The binder, an antibody Fv, covers a surface of loops and helices on a YqcC family protein from Paraglaciecola.

Target sequence: MPRSYSEVEIQLEKLTENLQNTGLWSDKQPSQEAMASVVPFAVDTMPLENWLQFIFIPNMRELIKNKLPLPSKLKILPIAELSFVHVANKQFLLTNIRNIDELFDGELDE

Starting design: VH: DVQLQESGPSLVKPSQTLSLTCSVTGDSVSSDLWSWIRKFPGNRLEYMGFVYDDELPAYNPSLKSRISITRDTSKNQYYLDLNSVTTEDTATYYCANTYKGYWGQGTLVTVSA VL: DIVLTQSPATLSVTPGNSVSLSCRASQSVYKRLHWYQQKSHESPRLLIKYADERVSGIPSRFSGSGSGTDFTLSINSVETEDFGMYFCQQLYMFPYTFGGGTKLEIK

Modelled complex:
């Protein structure tokens, strides 16, 4: 199924809720140096939950706000499964991340 | 059961490129984090970097101008290239997934003139 | 990089006695710390994952504790097969660094 801005926004709202419900939502933004990481998922400067909250969600919302093209691919689930091994109630969060990845895999098998 | 096996040369001359292959069975290199780690004489371990799905790999900053980690999903293999080696690169090289605790047997690579 | 400092560097013990090995991180890694055993001519063997979860198949005499910056691997009633090197690894922030190791040897 082609992804639409409204479908992506629904999943971003769920992602926000799931990060909050698992206790991974943070009050403290990472430093500007950390936010400028060029390493995948900023794994050198922040945990994955901070990357989701402070980089991924805002960037996606900016694209939606300005009617800009969304990324052609996303693959967050594998790193999320590794990063969230110890997270209580992680199944809703991981299902949400899978759904986000699938929105960007196109309409073929997923 | 997951198995990882390193292969490649045991002797490399200074300034050449060290190239190693990791063959993975029982799991897919197209998902998860697949890494290279080396152990120097004196038992110091260094995490060199990883490759991840369709993302760019991540490299230890101490190596990033010299290191390349790539994968071939059709062969279920991933690779290490380390350029411009010196004798200080002599080490036992492991392929690994340290989140899951999978390690290859290791291969000693000696860099010597 | 997060520095992991292991102490002591060498620990001599008579089989049957209990020991504790220390790993200290230069900043909090929460519980994202693994413990490995490596015997001569073998690859590292994961013993404890995430500070305190024993891996399936690892003898119950091994246990891990700690969070944040201070971590301990305990071996109750050391057996002769336990001698070798022990390493900690943090999985909080890339590069996922290792400690310098503790050599456990027979007294």
């Amino acid at each position: 199924m082609p992804r639409s801005y409204s479908e992506v926004e629904i999943q971003l709202e769920k992602l926000t809720e799931n990060l909050q419900n698992t206790g991974l939502w943070s009050d403290k933004q990472p430093s500007q140096e950390a936010m400028a990481s060029v390493v995948p998922f900023a794994v050198d400067t922040m945990p994955l939950e901070n990357w989701l909250q402070f980089i991924f969600i805002p960037n996606m919302r900016e694209l939606i706000k300005n009617k800009l093209p969304l990324p052609s691919k996303l693959k967050i689930l594998p790193i999320a499964e590794l990063s969230f091994v110890h997270v209580a109630n992680k199944q809703f969060l991981l299902t949400n991340i899978r759904n986000i990845d699938e929105l960007f895999d196109g309409e073929l098998d997923e | 059961d997951v198995q990882l096996q390193e292969s490649g040369p045991s002797l490399v001359k200074p300034s050449q490129t060290l190239s190693l292959t990791c063959s993975v069975t029982g799991d897919s290199v197209s998902s998860d984090l697949w890494s290279w780690i080396r152990k120097f004489p004196g038992n110091r371990l260094e995490y060199m970097g990883f490759v991840y799905d369709d993302e760019l790999p991540a490299y230890n900053p101490s190596l990033k101008s010299r290191i390349s980690i790539t994968r071939d999903t059709s062969k279920n293999q991933y690779y290490l290239d380390l350029n411009s080696v010196t004798t200080e690169d002599t080490a036992t090289y492991y392929c690994a997934n340290t989140y899951k605790g999978y390690w290859g047997q290791g291969t000693l690579v000696t860099v010597s003139a | 990089d997060i520095v992991l400092t292991q102490s002591p560097a060498t620990l001599s013990v008579t089989p049957g006695n209990s020991v504790s090995l220390s790993c200290r991180a230069s900043q909090s890694v929460y519980k994202r710390l693994h413990w490995y055993q490596q015997k001569s001519h073998e690859s590292p063997r994961l013993l404890i994952k995430y500070a305190d979860e024993r891996v399936s198949g690892i003898p119950s005499r091994f246990s891990g504790s700690g969070s944040g910056t201070d971590f301990t691997l305990s071996i109750n009633s050391v057996e002769t097969e336990d001698f070798g090197m022990y390493f900690c690894q943090q999985l909080y922030m890339f590069p996922y660094t290792f400690g310098g190791g503790t050599k456990l040897e027979i007294k």

One side of this surface is the target's loop from Val39 to Pro47, followed by Glu49. The other runs from Lys73 past the helical Pro78, Ile79 and Leu82 to Val85 and His86. Binder residues are marked heavy or light and numbered sequentially along each chain. All structures and binding effects here come from computation, and none is measured. The starting design is the first lead.

## Candidate 1

Q: Light Arg32 forms a salt bridge with the target's Glu49. Light Phe94 packs against Val43 and Asp44, and its backbone hydrogen-bonds to that of Val43. What is predicted for binding when light arginine 32 goes to serine and light phenylalanine 94 to asparagine?

A: Decline. No reliable pose emerges. Losing either the charge pair or the ring could be responsible.

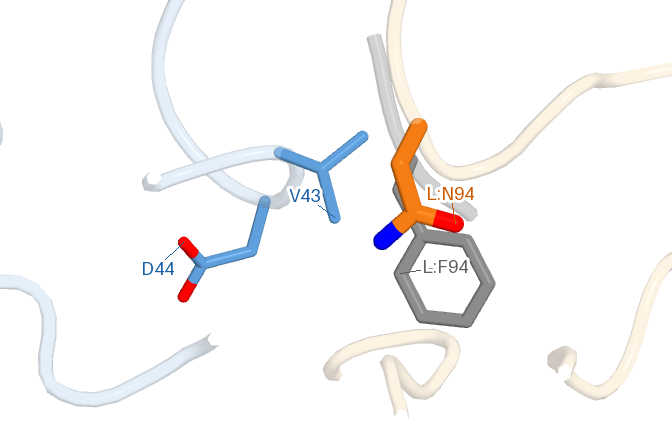
Light phenylalanine 94 to asparagine near Val43 and Asp44, with the old side chain gray, the new one orange and target residues blue. In every panel, a dashed line is a polar contact in that particular model; the text counts only contacts that most of the models share.

## Candidate 2

Q: Heavy Leu56 grazes the target's Pro40, and light Glu53 rests against His86. What happens to binding with heavy leucine 56 to threonine and light glutamate 53 to glycine?

A: It is predicted to go down, and the placement becomes uncertain. Both side chains shrink, so either may give up useful contact.

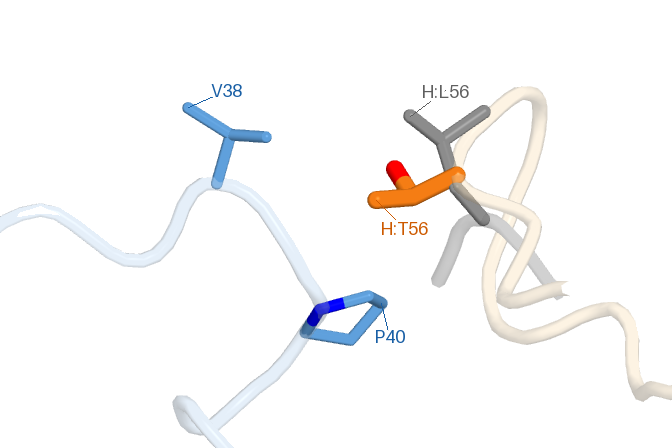
Heavy leucine 56 to threonine near the target's Val38 and Pro40.

## Candidate 3

Q: Heavy Tyr99 packs against the target's Leu82. What consequence does heavy tyrosine 99 to threonine have?

A: Essentially none; predicted binding is about the same, and the mutation is not kept. Threonine still meets Leu82, suggesting that a ring is dispensable here. Elsewhere, heavy Asp53 trades contact with Lys75 for a salt bridge to Lys73.

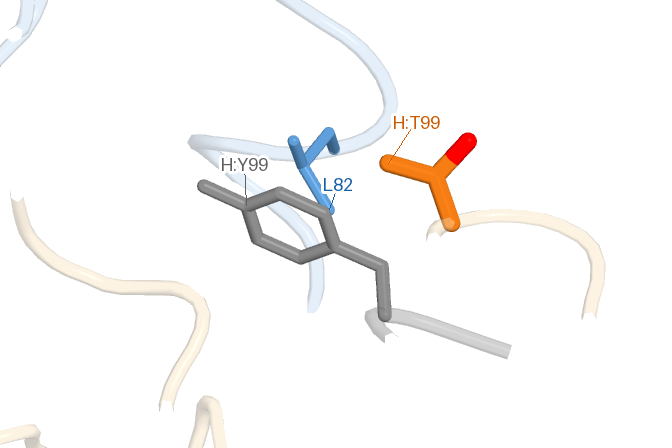
Heavy tyrosine 99 to threonine beside the target's Leu82.

## Candidate 4

Q: Light Phe94 lies against the target's Val43 and Asp44. What is the predicted effect of light phenylalanine 94 to lysine?

A: Decline. The complex has no dependable pose. Although lysine might seem a partner for Asp44, both polar replacements tried here accompany a loss, suggesting that the loop prefers a nonpolar ring.

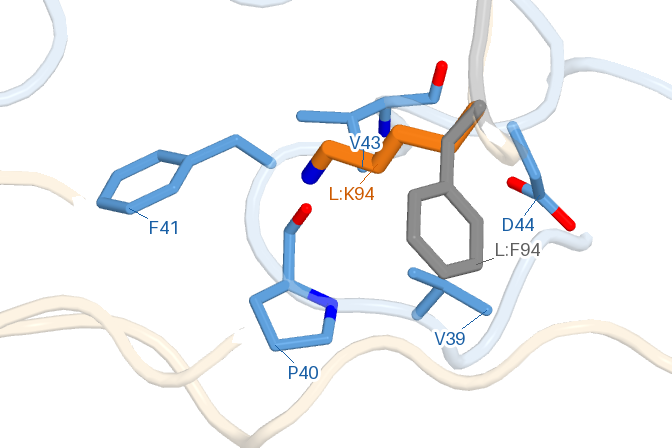
Light phenylalanine 94 to lysine, overlaid on the earlier pose near Val43 and Asp44.

## Candidate 5

Q: Heavy Ser30 has no lasting target contact, while heavy Leu33 packs against Ile79 and Leu82. What happens to binding with heavy serine 30 to threonine and heavy leucine 33 to phenylalanine?

A: It is predicted to go up, and this becomes the current lead. Phe33 meets the same two residues, Thr30 stays off the target, and heavy Ser31 replaces heavy Asp53 against Lys75. The larger ring plausibly covers the hydrophobic helix face better, though neither mutation is tested alone.

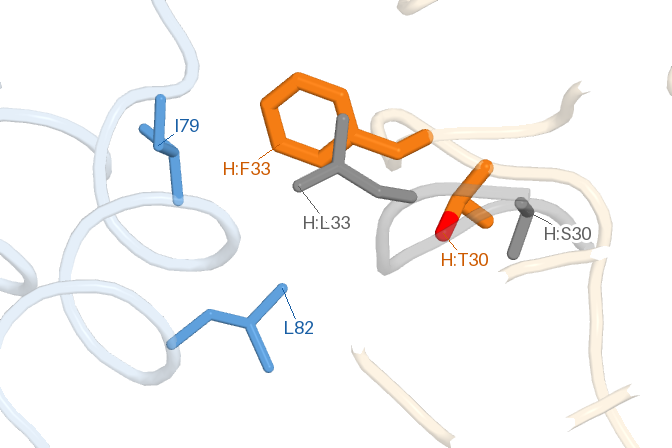
Heavy leucine 33 to phenylalanine and serine 30 to threonine, with the target's Ile79 and Leu82.

## Candidate 6

Q: In the current lead, heavy Phe50 packs against the target's Pro40 and Val43. What consequence does heavy phenylalanine 50 to glutamate have?

A: Predicted binding becomes much weaker, with no trustworthy pose. The mutation probably removes hydrophobic packing and puts a charge against side chains that cannot compensate for the water it sheds.

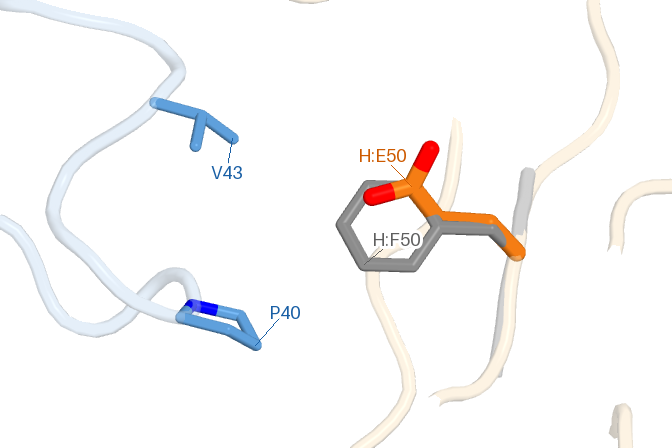
Heavy phenylalanine 50 to glutamate, overlaid on the earlier pose near Pro40 and Val43.

## Candidate 7

Q: Heavy Pro57 brushes the target's Pro40, and light Met93 lies against Asp44 and Thr45. Which word describes predicted binding after heavy proline 57 to leucine and light methionine 93 to valine?

A: Decline, and a steep one. The pose is unresolved. Short, branched valine may lack methionine's reach, or leucine may disturb the heavy loop.

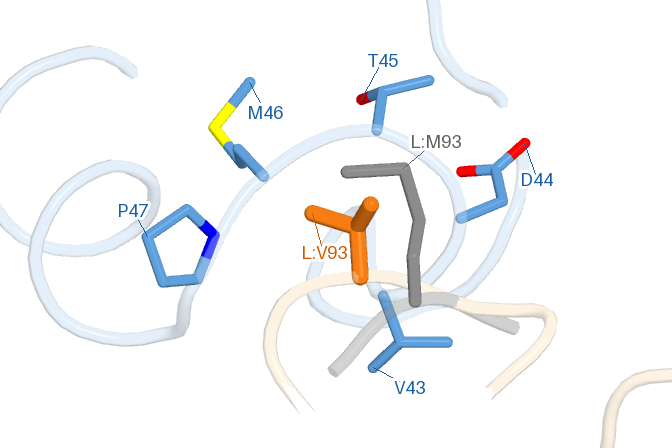
Light methionine 93 to valine near the target's Asp44, Thr45 and Pro47.

## Candidate 8

Q: Heavy Asp32 only skims the target's Leu82, as heavy Leu56 does Pro40. What happens to binding with heavy aspartate 32 to glutamate and heavy leucine 56 to arginine?

A: It is expected to go down, and the binder has no clear placement. Both mutations put longer, charged side chains near nonpolar residues, which may be costly.

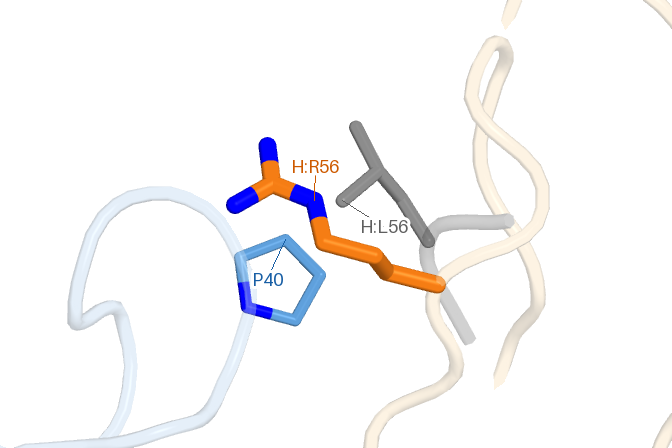
Heavy leucine 56 to arginine near the target's Pro40.

## Candidate 9

Q: Heavy Phe33 covers the target's Ile79 and Leu82, and heavy Leu56 lightly touches Pro40. What follows from heavy phenylalanine 33 to serine and heavy leucine 56 to threonine?

A: Predicted binding becomes far weaker, without a reliable pose. Serine probably leaves the helix face poorly covered, but Thr56, also present in candidate 2, may share the cost.

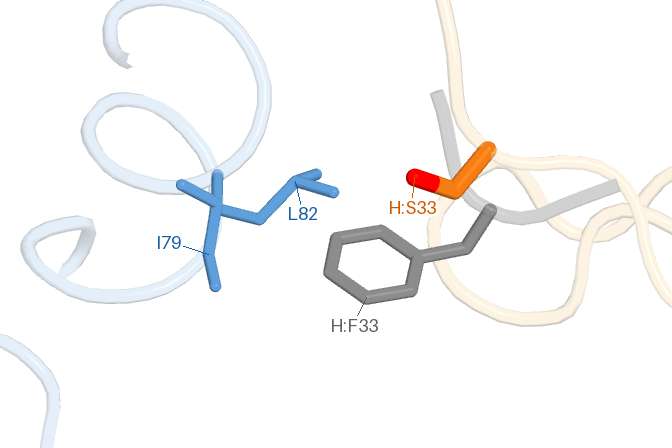
Heavy phenylalanine 33 to serine, overlaid on the earlier pose near Ile79 and Leu82.

## Candidate 10

Q: Heavy Asp53 makes no steady target contact in the current lead, and light Tyr50 packs against Val85. What is predicted for heavy aspartate 53 to serine with light tyrosine 50 to arginine?

A: Decline. The predicted loss is large and the pose uncertain. Arginine may suit nonpolar Val85 less well than a ring does, although the serine could also contribute.

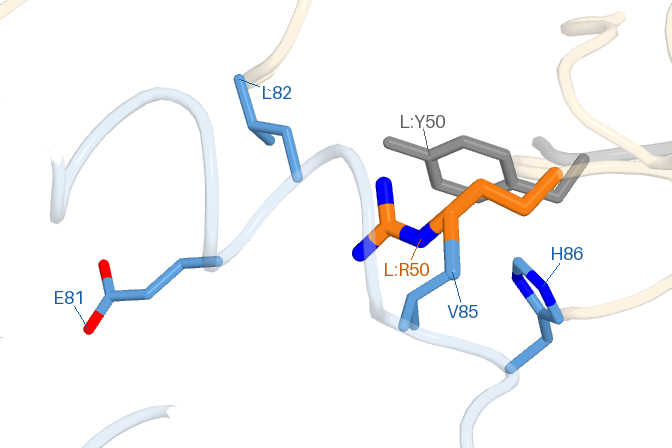
Light tyrosine 50 to arginine near the target's Glu81, Leu82, Val85 and His86.

## Candidate 11

Q: Heavy Phe33 sits on the target's Ile79 and Leu82, and heavy Phe50 on Pro40 and Val43. What happens to binding with heavy phenylalanine 33 to tryptophan and heavy phenylalanine 50 to leucine?

A: It is predicted to fall sharply, and no convincing pose forms. Both replacements are hydrophobic, so shape may be the issue: tryptophan could crowd its site, or leucine could underfill the other.

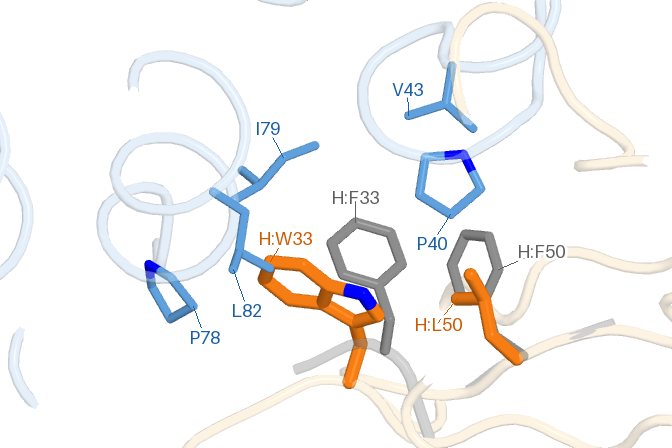
Heavy phenylalanine 33 to tryptophan and phenylalanine 50 to leucine, overlaid on the earlier pose with Pro40, Val43, Ile79 and Leu82.

## Candidate 12

Q: Heavy Phe33 contacts the target's Ile79 and Leu82, while light Tyr92 grazes Pro47. What consequence do heavy phenylalanine 33 to valine and light tyrosine 92 to phenylalanine have?

A: Modelled binding becomes much weaker, and the placement is unclear. Valine may be too short to reach the helix, though a role for the lost tyrosine hydroxyl cannot be excluded.

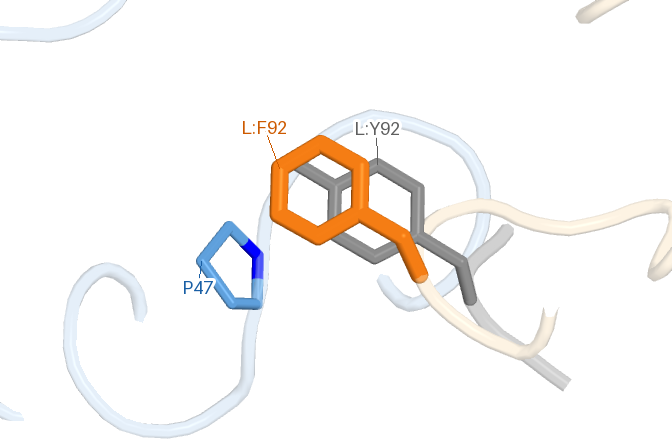
Light tyrosine 92 to phenylalanine beside the target's Pro47.

## Candidate 13

Q: Heavy Ala58 just reaches the target's Val39 and Pro40. What verdict sums up the prediction for heavy alanine 58 to arginine?

A: Decline, by a wide margin. No dependable pose is found. There is probably too little room against this loop for a long, charged side chain.

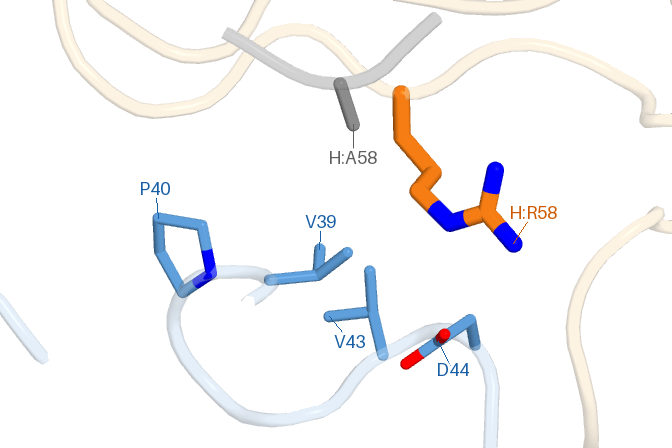
Heavy alanine 58 to arginine near the target's Val39, Pro40, Val43 and Asp44.

## Candidate 14

Q: Heavy Tyr52 packs against the target's Phe41 and Lys75 and hydrogen-bonds to the Lys75 backbone. Heavy Pro57 brushes Pro40. What happens to binding with heavy tyrosine 52 to phenylalanine and heavy proline 57 to lysine?

A: It is predicted to rise greatly, making this the current lead. The pose shifts: Phe52 lies on Pro78, Ile79 and Leu82, while Lys57 only grazes Val39. Heavy Leu56 now packs against Phe41 and Val43, and heavy Asp32 against Leu82. Heavy Ser31 leaves Lys75, light Met93 leaves Asp44, and light Phe94 loses its backbone bond to Val43.

Without its hydroxyl, the ring may settle more easily onto the nonpolar helix face. Replacing proline may also free the heavy loop, so the credit belongs to the pair.

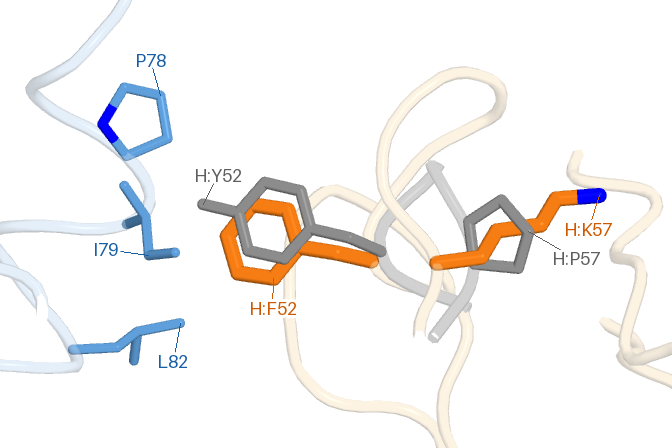
Heavy tyrosine 52 to phenylalanine and proline 57 to lysine, with the old binder overlaid on the new pose near Pro78, Ile79 and Leu82.

## Candidate 15

Q: Heavy Leu56 now nestles among the target's Pro40, Phe41 and Val43, and light Met93 skims Thr45 and Pro47. What follows from heavy leucine 56 to phenylalanine and light methionine 93 to glutamate?

A: Predicted binding becomes far weaker, with no reliable pose. The ring may overfill leucine's niche, or glutamate may be repelled by the target's nearby Asp44.

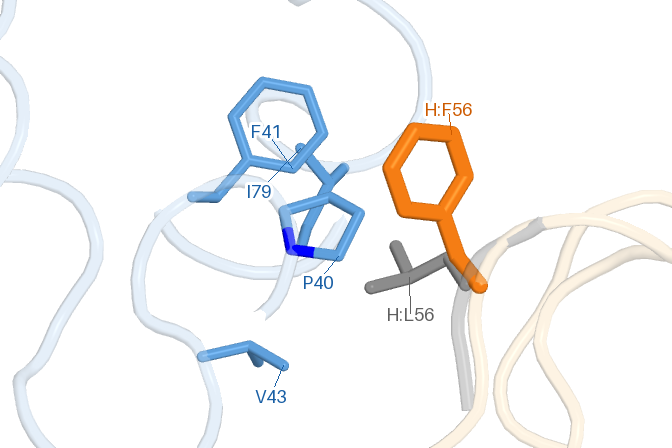
Heavy leucine 56 to phenylalanine, overlaid on the earlier pose near Pro40, Phe41, Val43 and Ile79.

## Candidate 16

Q: Light Tyr30 has no steady contact with the target. What is the predicted effect of light tyrosine 30 to glycine?

A: Improvement. This becomes the current lead. Glycine makes no lasting contact either, so the contacts do not explain the gain.

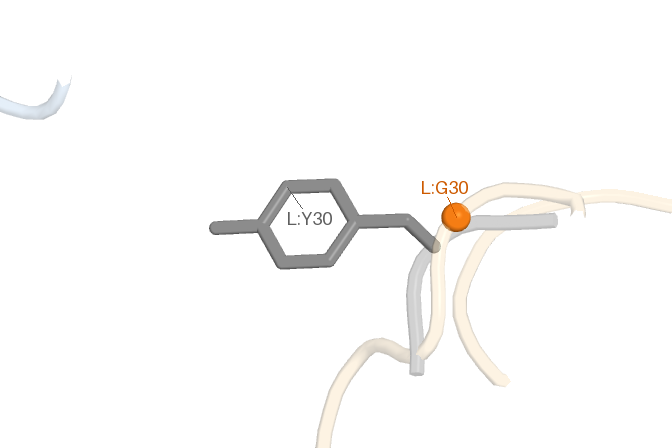
Light tyrosine 30 to glycine, with no target residue close enough to draw.

## Candidate 17

Q: Heavy Tyr99 now only grazes the target's Leu82, and light Tyr50 packs against Val85 and His86. What happens to binding with heavy tyrosine 99 to tryptophan and light tyrosine 50 to lysine?

A: It is predicted to drop steeply. Trp99 packs against Leu82 and hydrogen-bonds to its backbone. Lys50 keeps the tyrosine's partners and bonds to the Val85 backbone, and light Arg32 gains a hydrogen bond to His86. However, Lys50 also sits near the target's Lys90. Repulsion, or loss of the ring as in candidate 10, may outweigh the new bonds, though tryptophan could share the blame.

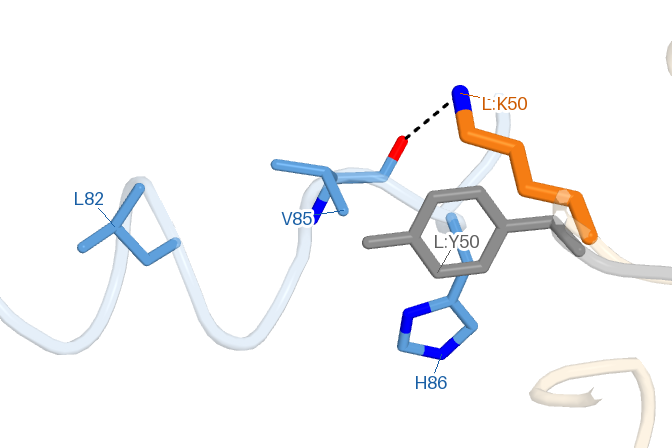
Light tyrosine 50 to lysine near the target's Leu82, Val85 and His86.

## What the target wants

The best design is candidate 16, with a confidently modelled interface and predicted binding far above the start. It carries heavy Thr30, Phe33, Phe52 and Lys57, and light Gly30.

Final design: VH: DVQLQESGPSLVKPSQTLSLTCSVTGDSVTSDFWSWIRKFPGNRLEYMGFVFDDELKAYNPSLKSRISITRDTSKNQYYLDLNSVTTEDTATYYCANTYKGYWGQGTLVTVSA VL: DIVLTQSPATLSVTPGNSVSLSCRASQSVGKRLHWYQQKSHESPRLLIKYADERVSGIPSRFSGSGSGTDFTLSINSVETEDFGMYFCQQLYMFPYTFGGGTKLEIK

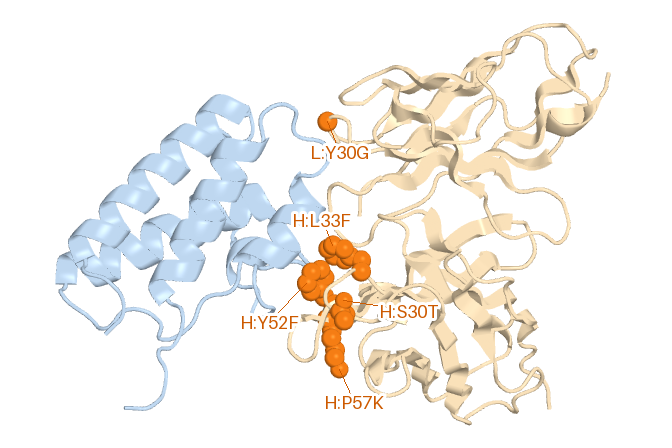
The final complex, with the target pale blue, the binder pale orange and side chains that differ from the start as orange spheres.

The predictions favor closely fitted nonpolar side chains on two target patches. On the helix face of Pro78, Ile79 and Leu82, they favor phenylalanine at heavy 33 and 52. On the loop from Pro40 to Asp44, they favor heavy Phe50, heavy Leu56, a small residue at heavy 58 and light Phe94. Around these, the best design keeps light Arg32 paired with Glu49, light Tyr50 on Val85 and His86, and light Tyr92 on Pro47. Heavy 99 tolerates threonine in the starting design, and light 30 does better as glycine.

Single mutations argue most directly against glutamate at heavy 50, arginine at heavy 58 and lysine at light 94. Paired mutations caution, less certainly, against resizing heavy Phe33 or Leu56 and against positive charge at light 50. Overall, the predictions favor snug hydrophobic packing over added hydrogen bonds.